Interviewer: One helical arginine stands out on the target, the addiction module toxin RelE from Actinomycetota, because two heavy-chain loops of our antibody Fv converge on it.

The target is: MLKSVFRTTQFKKDFKALLKKHYNPDKLRQAIDTLMAQDKQLLSTKYRDHQLTGSWRGYREIHIEGDWLVIYRVEKQELQLVLTRTGSHDDLF

The starting design is: VH: QVQLVQSGAEVKKPGASVKVSCKAFGYISDFSPAHWVRQAPGQGLEWVGWILPLVDFPRYAQKFQGRVTMTRDTSISTAYMELSRLRSDDTAVYYCAREGRGDSVSALVYWGQGTMVTVSS VL: DIQMTQSPSSVSASVGDRVTIACQASQSISNNLNWYQQRPGKAPQLLIYKASNLHSGVPSRFSGSGSGTDFTLTINSLQPEDFATYYCQQYNSLPRTFGGGTKLEIK

Co-folded model of the target and the binder:
Amino acid sequence: MLKSVFRTTQFKKDFKALLKKHYNPDKLRQAIDTLMAQDKQLLSTKYRDHQLTGSWRGYREIHIEGDWLVIYRVEKQELQLVLTRTGSHDDLF
Amino acid sequence: QVQLVQSGAEVKKPGASVKVSCKAFGYISDFSPAHWVRQAPGQGLEWVGWILPLVDFPRYAQKFQGRVTMTRDTSISTAYMELSRLRSDDTAVYYCAREGRGDSVSALVYWGQGTMVTVSS
Amino acid sequence: DIQMTQSPSSVSASVGDRVTIACQASQSISNNLNWYQQRPGKAPQLLIYKASNLHSGVPSRFSGSGSGTDFTLTINSLQPEDFATYYCQQYNSLPRTFGGGTKLEIK
């Protein structure tokens, strides 16, 4: 179980842009709840959770639905979820 | 356990504005929308709108566009609904509601006690 | 906007009866439907989410079914505390819309 969540300034901007495109915030929140619970089975299957490489080394990615991604990392000492970016593959890469 | 406590009843004249508050006790993610639902006496439930507290992003039913403003103060876990240019058919109980977690994330699980707003001349 | 039509608008029934309440959407909402119970003078309470899932603490005599446009709430073996008004709500798209309600009265 993670204890807290931090949302970067860019994550908030990304999320607001998706809301303007009528993305369903319930889907994002369900995914965040799964991350906070650290449900490894559900993350690996439903959300296709995996490590990123290159300039994103140390970060992970989940797939909410379609081309909707979340980039995050876990700060292990404080058990903090750090929500870094969200959007389409083209928006983020 | 989550509890929502709303501000007290209001009596207003036509043309005035009203601002209803809804304070949350217990944990609710600021990703969770704060919903407002009203019910005129003897009538059904009517969705007024919601606000996402994290990003200050509201959405309103068309009927209320231009007359309703939803805001929040995350430092005190409180959502607000302000309705302007009141008329007699705005007389209703106004409920705030918050969504559940996990599998029930889209359902309105937590409800405030309601705030009666009476608009009369 | 998606219109939600509930039927009947009221129903009289006795303790022990089986009651069925219908809710119809003006377009497909998949399974994106919730059911609420409202007792007089009280805030609504969630009964069923995602068309068929019982909310925690809701008695098993309540059940929901349907998908697409046609949905049903069924109450088996009515109890005195079940006499209330029932609302469906779609959450497939904004604005979220409620059905007109079904008042369940004691016969």

How should we read the mutants?

Designer: That arginine is Arg29. Binder residues carry H: or L: for heavy or light chain, target residues have no prefix, and numbering is sequential along each chain. Every structure and binding verdict here is computed rather than measured.

Interviewer: What happens with H: leucine 52 to valine and H: arginine 101 to tyrosine?

Designer: Predicted affinity rises sharply, and both carry forward. The shorter H:Val52 keeps Leu19 and trades Pro25 for Phe15, while H:Val55 gains packing against Lys16. H:Tyr101 gives up a salt bridge to Asp33 and only grazes that residue and Arg29. Better hydrophobic fit may outweigh the loss, but neither mutation is isolated.

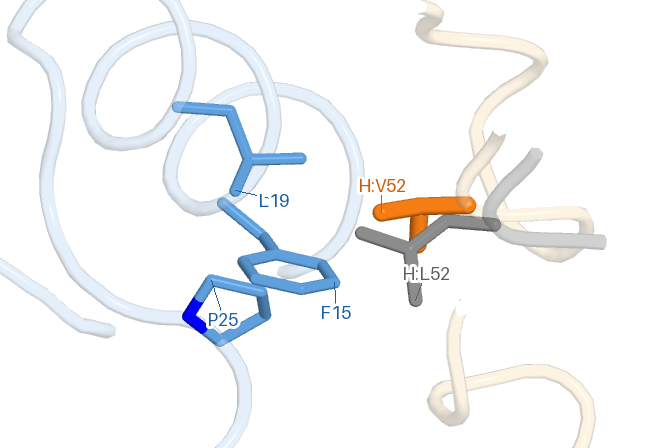
H: leucine 52 (gray) to valine (orange), with target Phe15, Leu19 and Pro25 in blue. In every panel, a dashed line is a polar contact in that particular model; the text follows the consensus of the predictions, so the two can differ.

Interviewer: And H: aspartate 30 to tyrosine with H: serine 106 to arginine?

Designer: That scores far below the best design so far, with no reliable placement. H:Asp30 normally pairs with Arg7, and H:Ser106 hydrogen-bonds to Asp26. Bulkier replacements may disrupt both links.

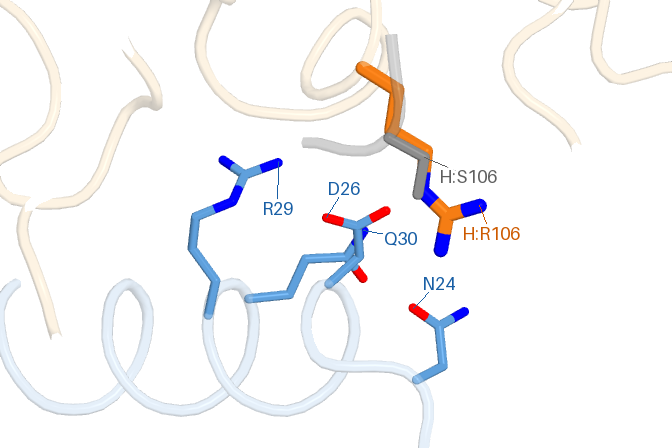
H: serine 106 to arginine, with Asn24, Asp26, Arg29 and Gln30.

Interviewer: H: aspartate 30 to leucine, plus H: phenylalanine 31 to leucine?

Designer: It comes out far behind in the prediction, its pose uncertain. It removes the charge facing Arg7 and the ring nestled among Phe11, Phe15, Leu28, Ile32 and Leu83; their separate costs are unknown.

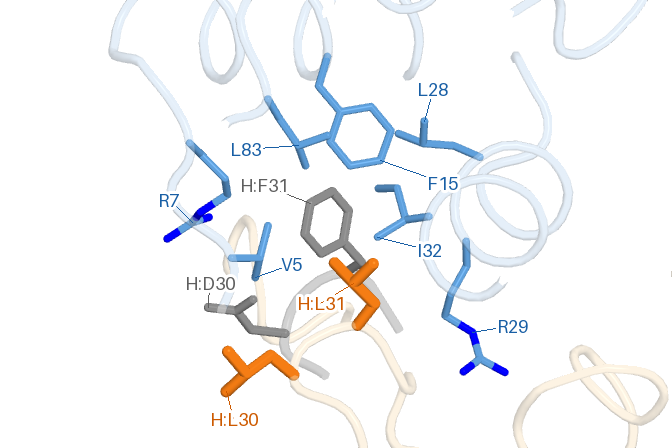
H: aspartate 30 and H: phenylalanine 31 to leucine, with Arg7, Phe15 and Ile32.

Interviewer: What about H: aspartate 30 to glutamate and H: serine 106 to methionine?

Designer: Predicted affinity falls steeply. Glutamate keeps the charge but hardly meets Arg7, suggesting that length matters. Methionine lies against Asp26 and Lys27 without serine's hydrogen bond, and H:Val55 loses its backbone bond to Lys16.

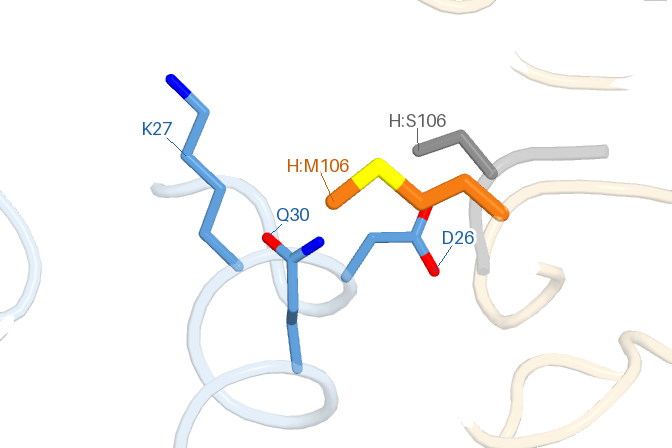
H: serine 106 to methionine, with Asp26, Lys27 and Gln30.

Interviewer: H: serine 32 to glutamine with H: glycine 102 to asparagine?

Designer: The pair is computed to be highly unfavorable, and no dependable pose emerges. H:Ser32 hydrogen-bonds to Arg29, as the H:Gly102 backbone does to Asp33, so larger residues may crowd these close approaches.

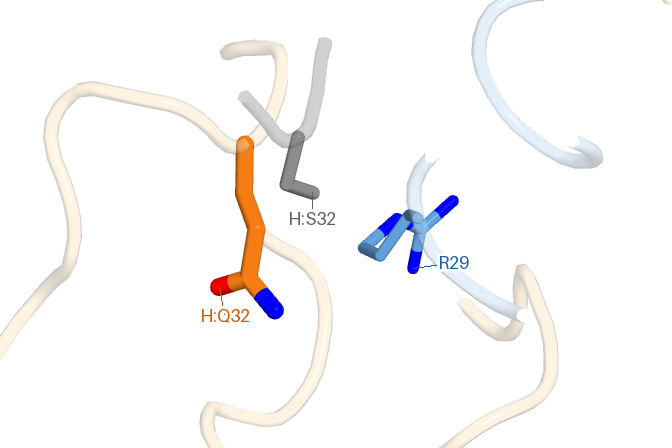
H: serine 32 to glutamine, with Arg29.

Interviewer: And H: aspartate 30 to serine with H: serine 106 to arginine?

Designer: It is far inferior by the score and cannot be placed reliably. Serine cannot replace the salt bridge to Arg7. Arginine could in principle pair with Asp26, but may be too long for this spot.

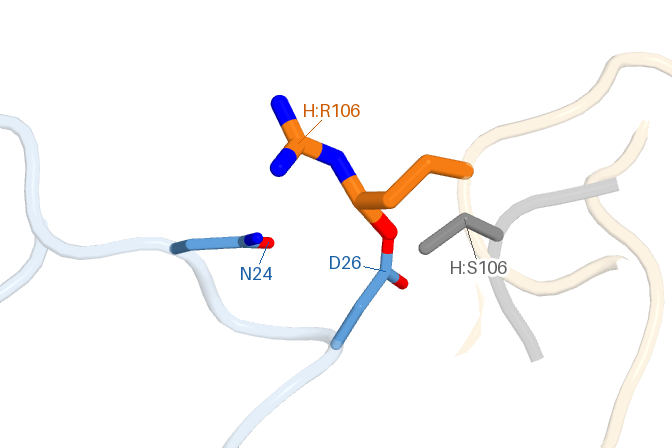
H: serine 106 to arginine, with Asn24 and Asp26.

Interviewer: H: phenylalanine 31 to leucine, plus H: aspartate 103 to glutamate?

Designer: This comes out ahead in the prediction and becomes the best design so far. H:Leu31 keeps only Phe15 and Arg29 of the ring's partners, and neither acid at H:103 holds a steady contact. The contacts don't explain the gain.

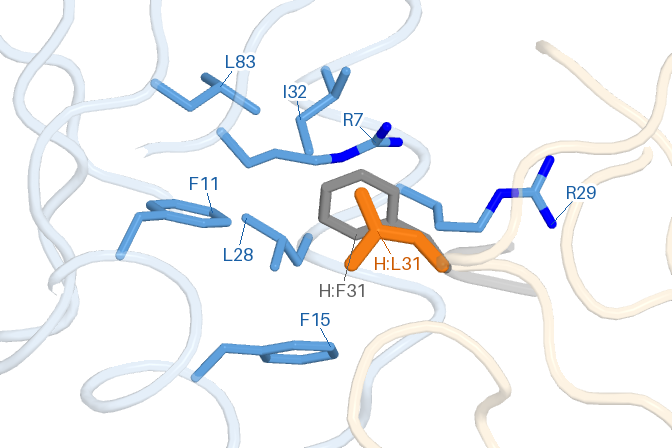
H: phenylalanine 31 to leucine, with Phe11, Phe15, Leu28 and Arg29.

Interviewer: What about H: aspartate 30 to tyrosine and H: leucine 54 to arginine?

Designer: It scores far below that design, with an unresolved pose. H:Asp30 has no steady partner in this background, but H:Leu54 rests against Arg7, Lys12 and Phe15, where another positive charge is plausibly repelled.

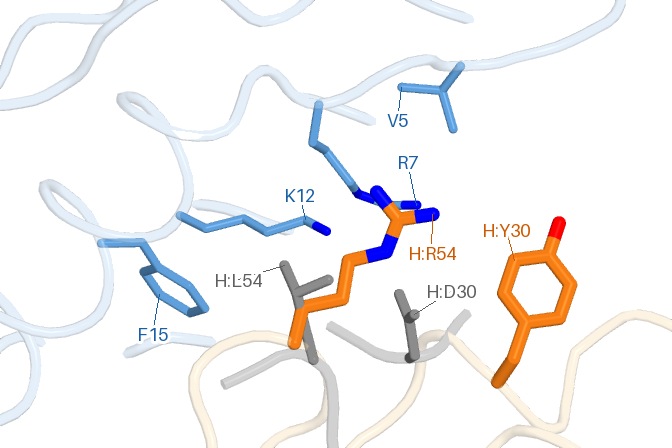
H: aspartate 30 to tyrosine and H: leucine 54 to arginine, overlaid on the earlier pose, with Arg7, Lys12 and Phe15.

Interviewer: H: serine 32 to glutamate with H: glycine 102 to tyrosine?

Designer: Predicted affinity falls a long way, and the placement is doubtful. H:Ser32 sits against Arg29, while H:Gly102 skims Gln30 and Asp33. Added bulk may outweigh any attraction between glutamate and Arg29.

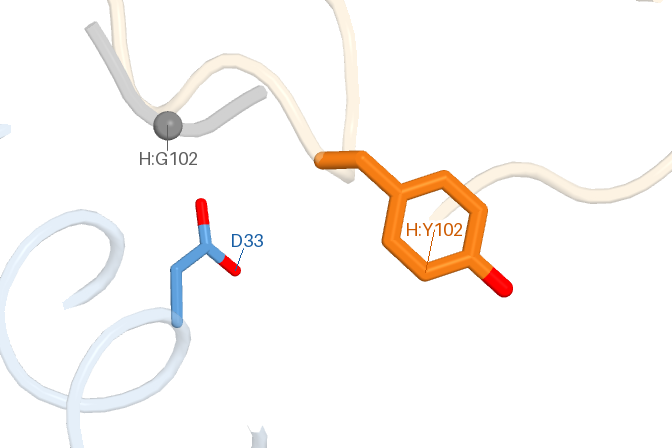
H: glycine 102 to tyrosine, overlaid on the earlier pose, with Asp33.

Interviewer: And H: serine 32 to asparagine with L: lysine 50 to histidine?

Designer: That is computed to be strongly unfavorable, without a trustworthy pose. L:Lys50 has no stable target contact, so crowding Arg29 from H:32 is the likelier cause, though unproven.

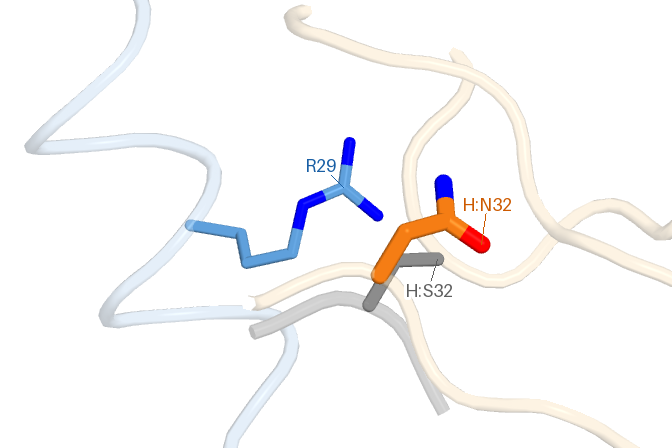
H: serine 32 to asparagine, overlaid on the earlier pose, with Arg29.

Interviewer: H: leucine 54 to tryptophan, plus H: arginine 59 to serine?

Designer: The prediction puts it far behind and leaves its position unsettled. H:Arg59 hydrogen-bonds to His22 and the Leu19 backbone, probably beyond serine's reach. Tryptophan may also overfill leucine's space beside Phe15.

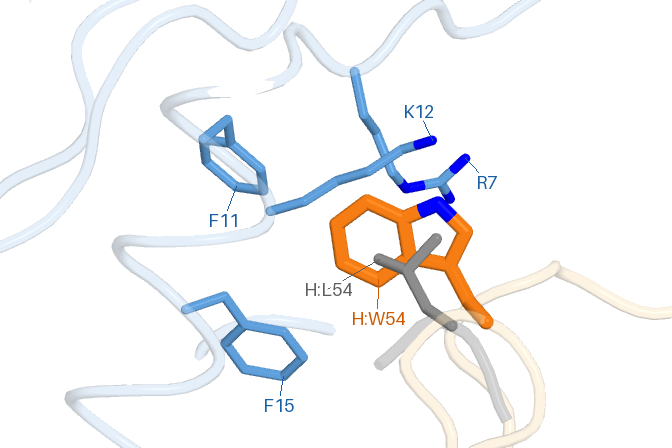
H: leucine 54 to tryptophan, with Arg7, Phe11, Lys12 and Phe15.

Interviewer: What about H: valine 52 to phenylalanine and H: serine 106 to asparagine?

Designer: By the score it is much inferior, with no convincing pose. Valine fits against Phe15, Leu19 and Pro25, where a ring may be too big. Asparagine may not reproduce serine's bond to Asp26.

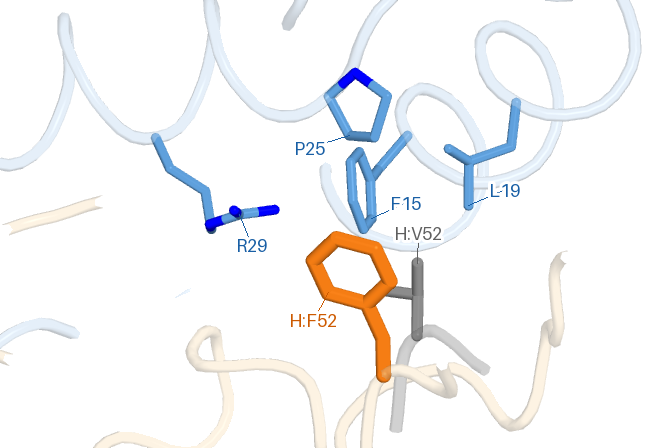
H: valine 52 to phenylalanine, with Phe15, Leu19 and Pro25.

Interviewer: H: leucine 31 to tyrosine with H: aspartate 56 to threonine?

Designer: It scores far below the best design so far, and its geometry is uncertain. H:Leu31 touches Phe15 and Arg29, and tyrosine could push a hydroxyl into the greasy pocket there. H:Asp56 merely brushes Lys16.

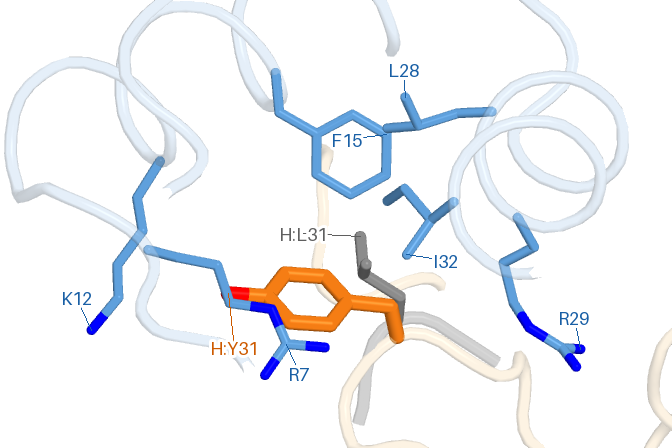
H: leucine 31 to tyrosine, overlaid on the earlier pose, with Phe15, Leu28 and Arg29.

Interviewer: And H: leucine 31 to phenylalanine with H: glutamate 99 to glutamine?

Designer: Predicted affinity rises, and both carry forward. The ring regains Arg7, Phe11, Leu28, Ile32 and Leu83. H:Gln99 gives up a salt bridge to Arg29 but replaces a like-charge encounter with Asp26 by a hydrogen bond. Arg29 also loses contacts with H:Ser32 and H:Gly100 while gaining H:Ser29. Fuller packing, relieved repulsion or both could be responsible.

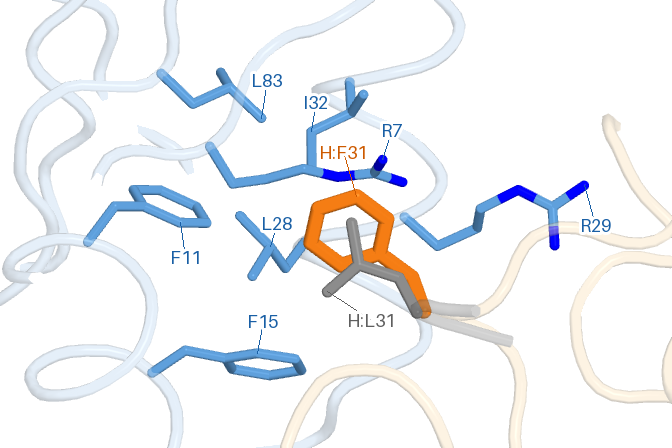
H: leucine 31 to phenylalanine, with Phe11, Phe15, Ile32 and Leu83.

Interviewer: H: phenylalanine 31 to tyrosine, plus H: phenylalanine 57 to glutamine?

Designer: This comes out far behind in the prediction. H:Tyr31 leaves the pocket for Val5, perhaps because burying its hydroxyl is costly. H:Gln57 keeps Lys16 but loses Leu19 and Lys20, and the salt bridge from H:Asp30 to Arg7, present in the best design so far, breaks.

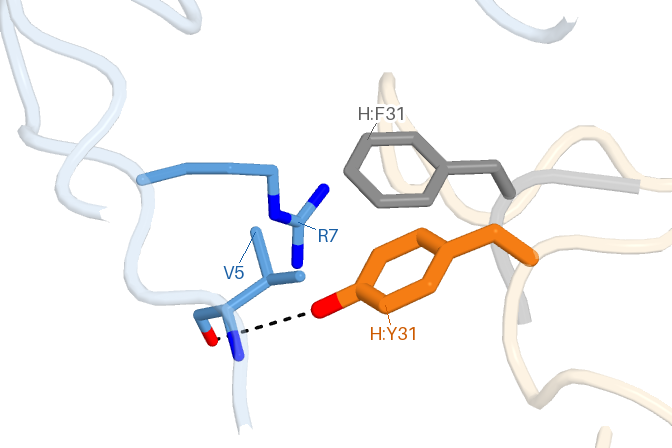
H: phenylalanine 31 to tyrosine, the old binder overlaid on the new pose, with Val5 and Arg7.

Interviewer: What about H: phenylalanine 57 to methionine and H: serine 106 to asparagine?

Designer: Predicted affinity falls sharply, with no secure pose. Flexible methionine may cover Lys16, Leu19 and Lys20 less well than a flat ring, and serine's bond to Asp26 is again at risk.

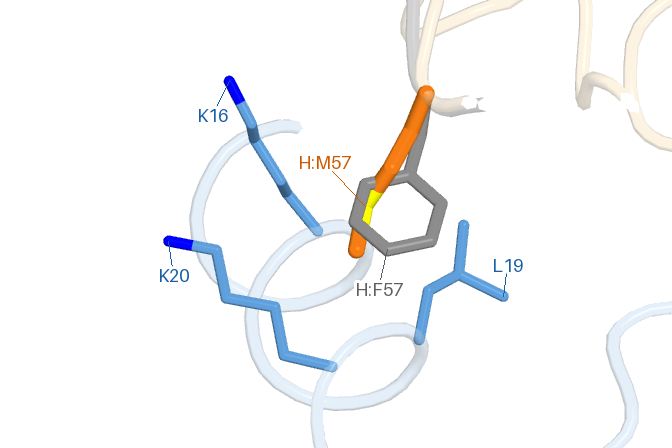
H: phenylalanine 57 to methionine, with Lys16, Leu19 and Lys20.

Interviewer: H: proline 33 to lysine with H: phenylalanine 57 to glutamate?

Designer: It is computed to be very unfavorable, and its placement is unclear. Proline rests on Pro25, and phenylalanine on Leu19 and the neighboring lysines. Charged replacements probably sacrifice that packing, even though glutamate complements lysine.

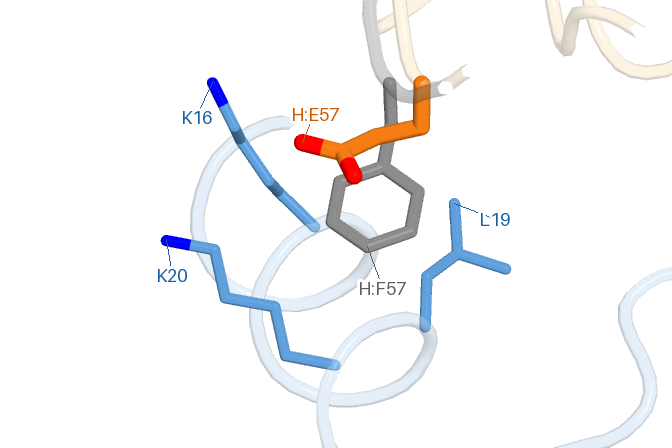
H: phenylalanine 57 to glutamate, with Lys16, Leu19 and Lys20.

Interviewer: Which design is best overall?

Designer: The one carrying H:Val52, H:Gln99, H:Tyr101 and H:Glu103, with H:Phe31 restored. It scores far above the start, with a confidently predicted interface.

Its sequence is: VH: QVQLVQSGAEVKKPGASVKVSCKAFGYISDFSPAHWVRQAPGQGLEWVGWIVPLVDFPRYAQKFQGRVTMTRDTSISTAYMELSRLRSDDTAVYYCARQGYGESVSALVYWGQGTMVTVSS VL: DIQMTQSPSSVSASVGDRVTIACQASQSISNNLNWYQQRPGKAPQLLIYKASNLHSGVPSRFSGSGSGTDFTLTINSLQPEDFATYYCQQYNSLPRTFGGGTKLEIK

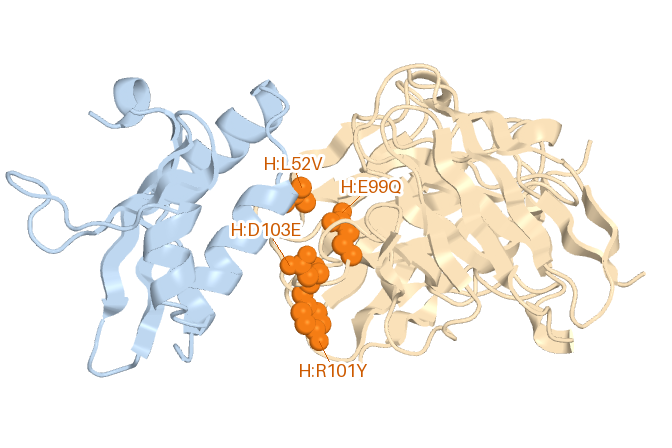
The final complex, target pale blue and binder pale orange, with side chains that differ from the start as orange spheres.

Interviewer: So what does this target want from a binder?

Designer: The predictions favor a hydrophobic center: phenylalanine at H:31 in the pocket around Phe15, though leucine can serve, aliphatic residues at H:52, H:54 and H:55, and phenylalanine at H:57 over Leu19. Around it they favor well-matched polar partners: H:Asp30 for Arg7, H:Arg59 for His22 and nearby backbone, and H:Gln99, H:Ser106 and L:Arg96 for Asp26. Arg29 appears to need no salt bridge.

They disfavor tyrosine at H:31, added bulk at H:32, H:54, H:102 and H:106, a ring at H:52, and replacing H:Asp30 or H:Phe57. Because the mutations come in pairs, each single-position preference remains an inference.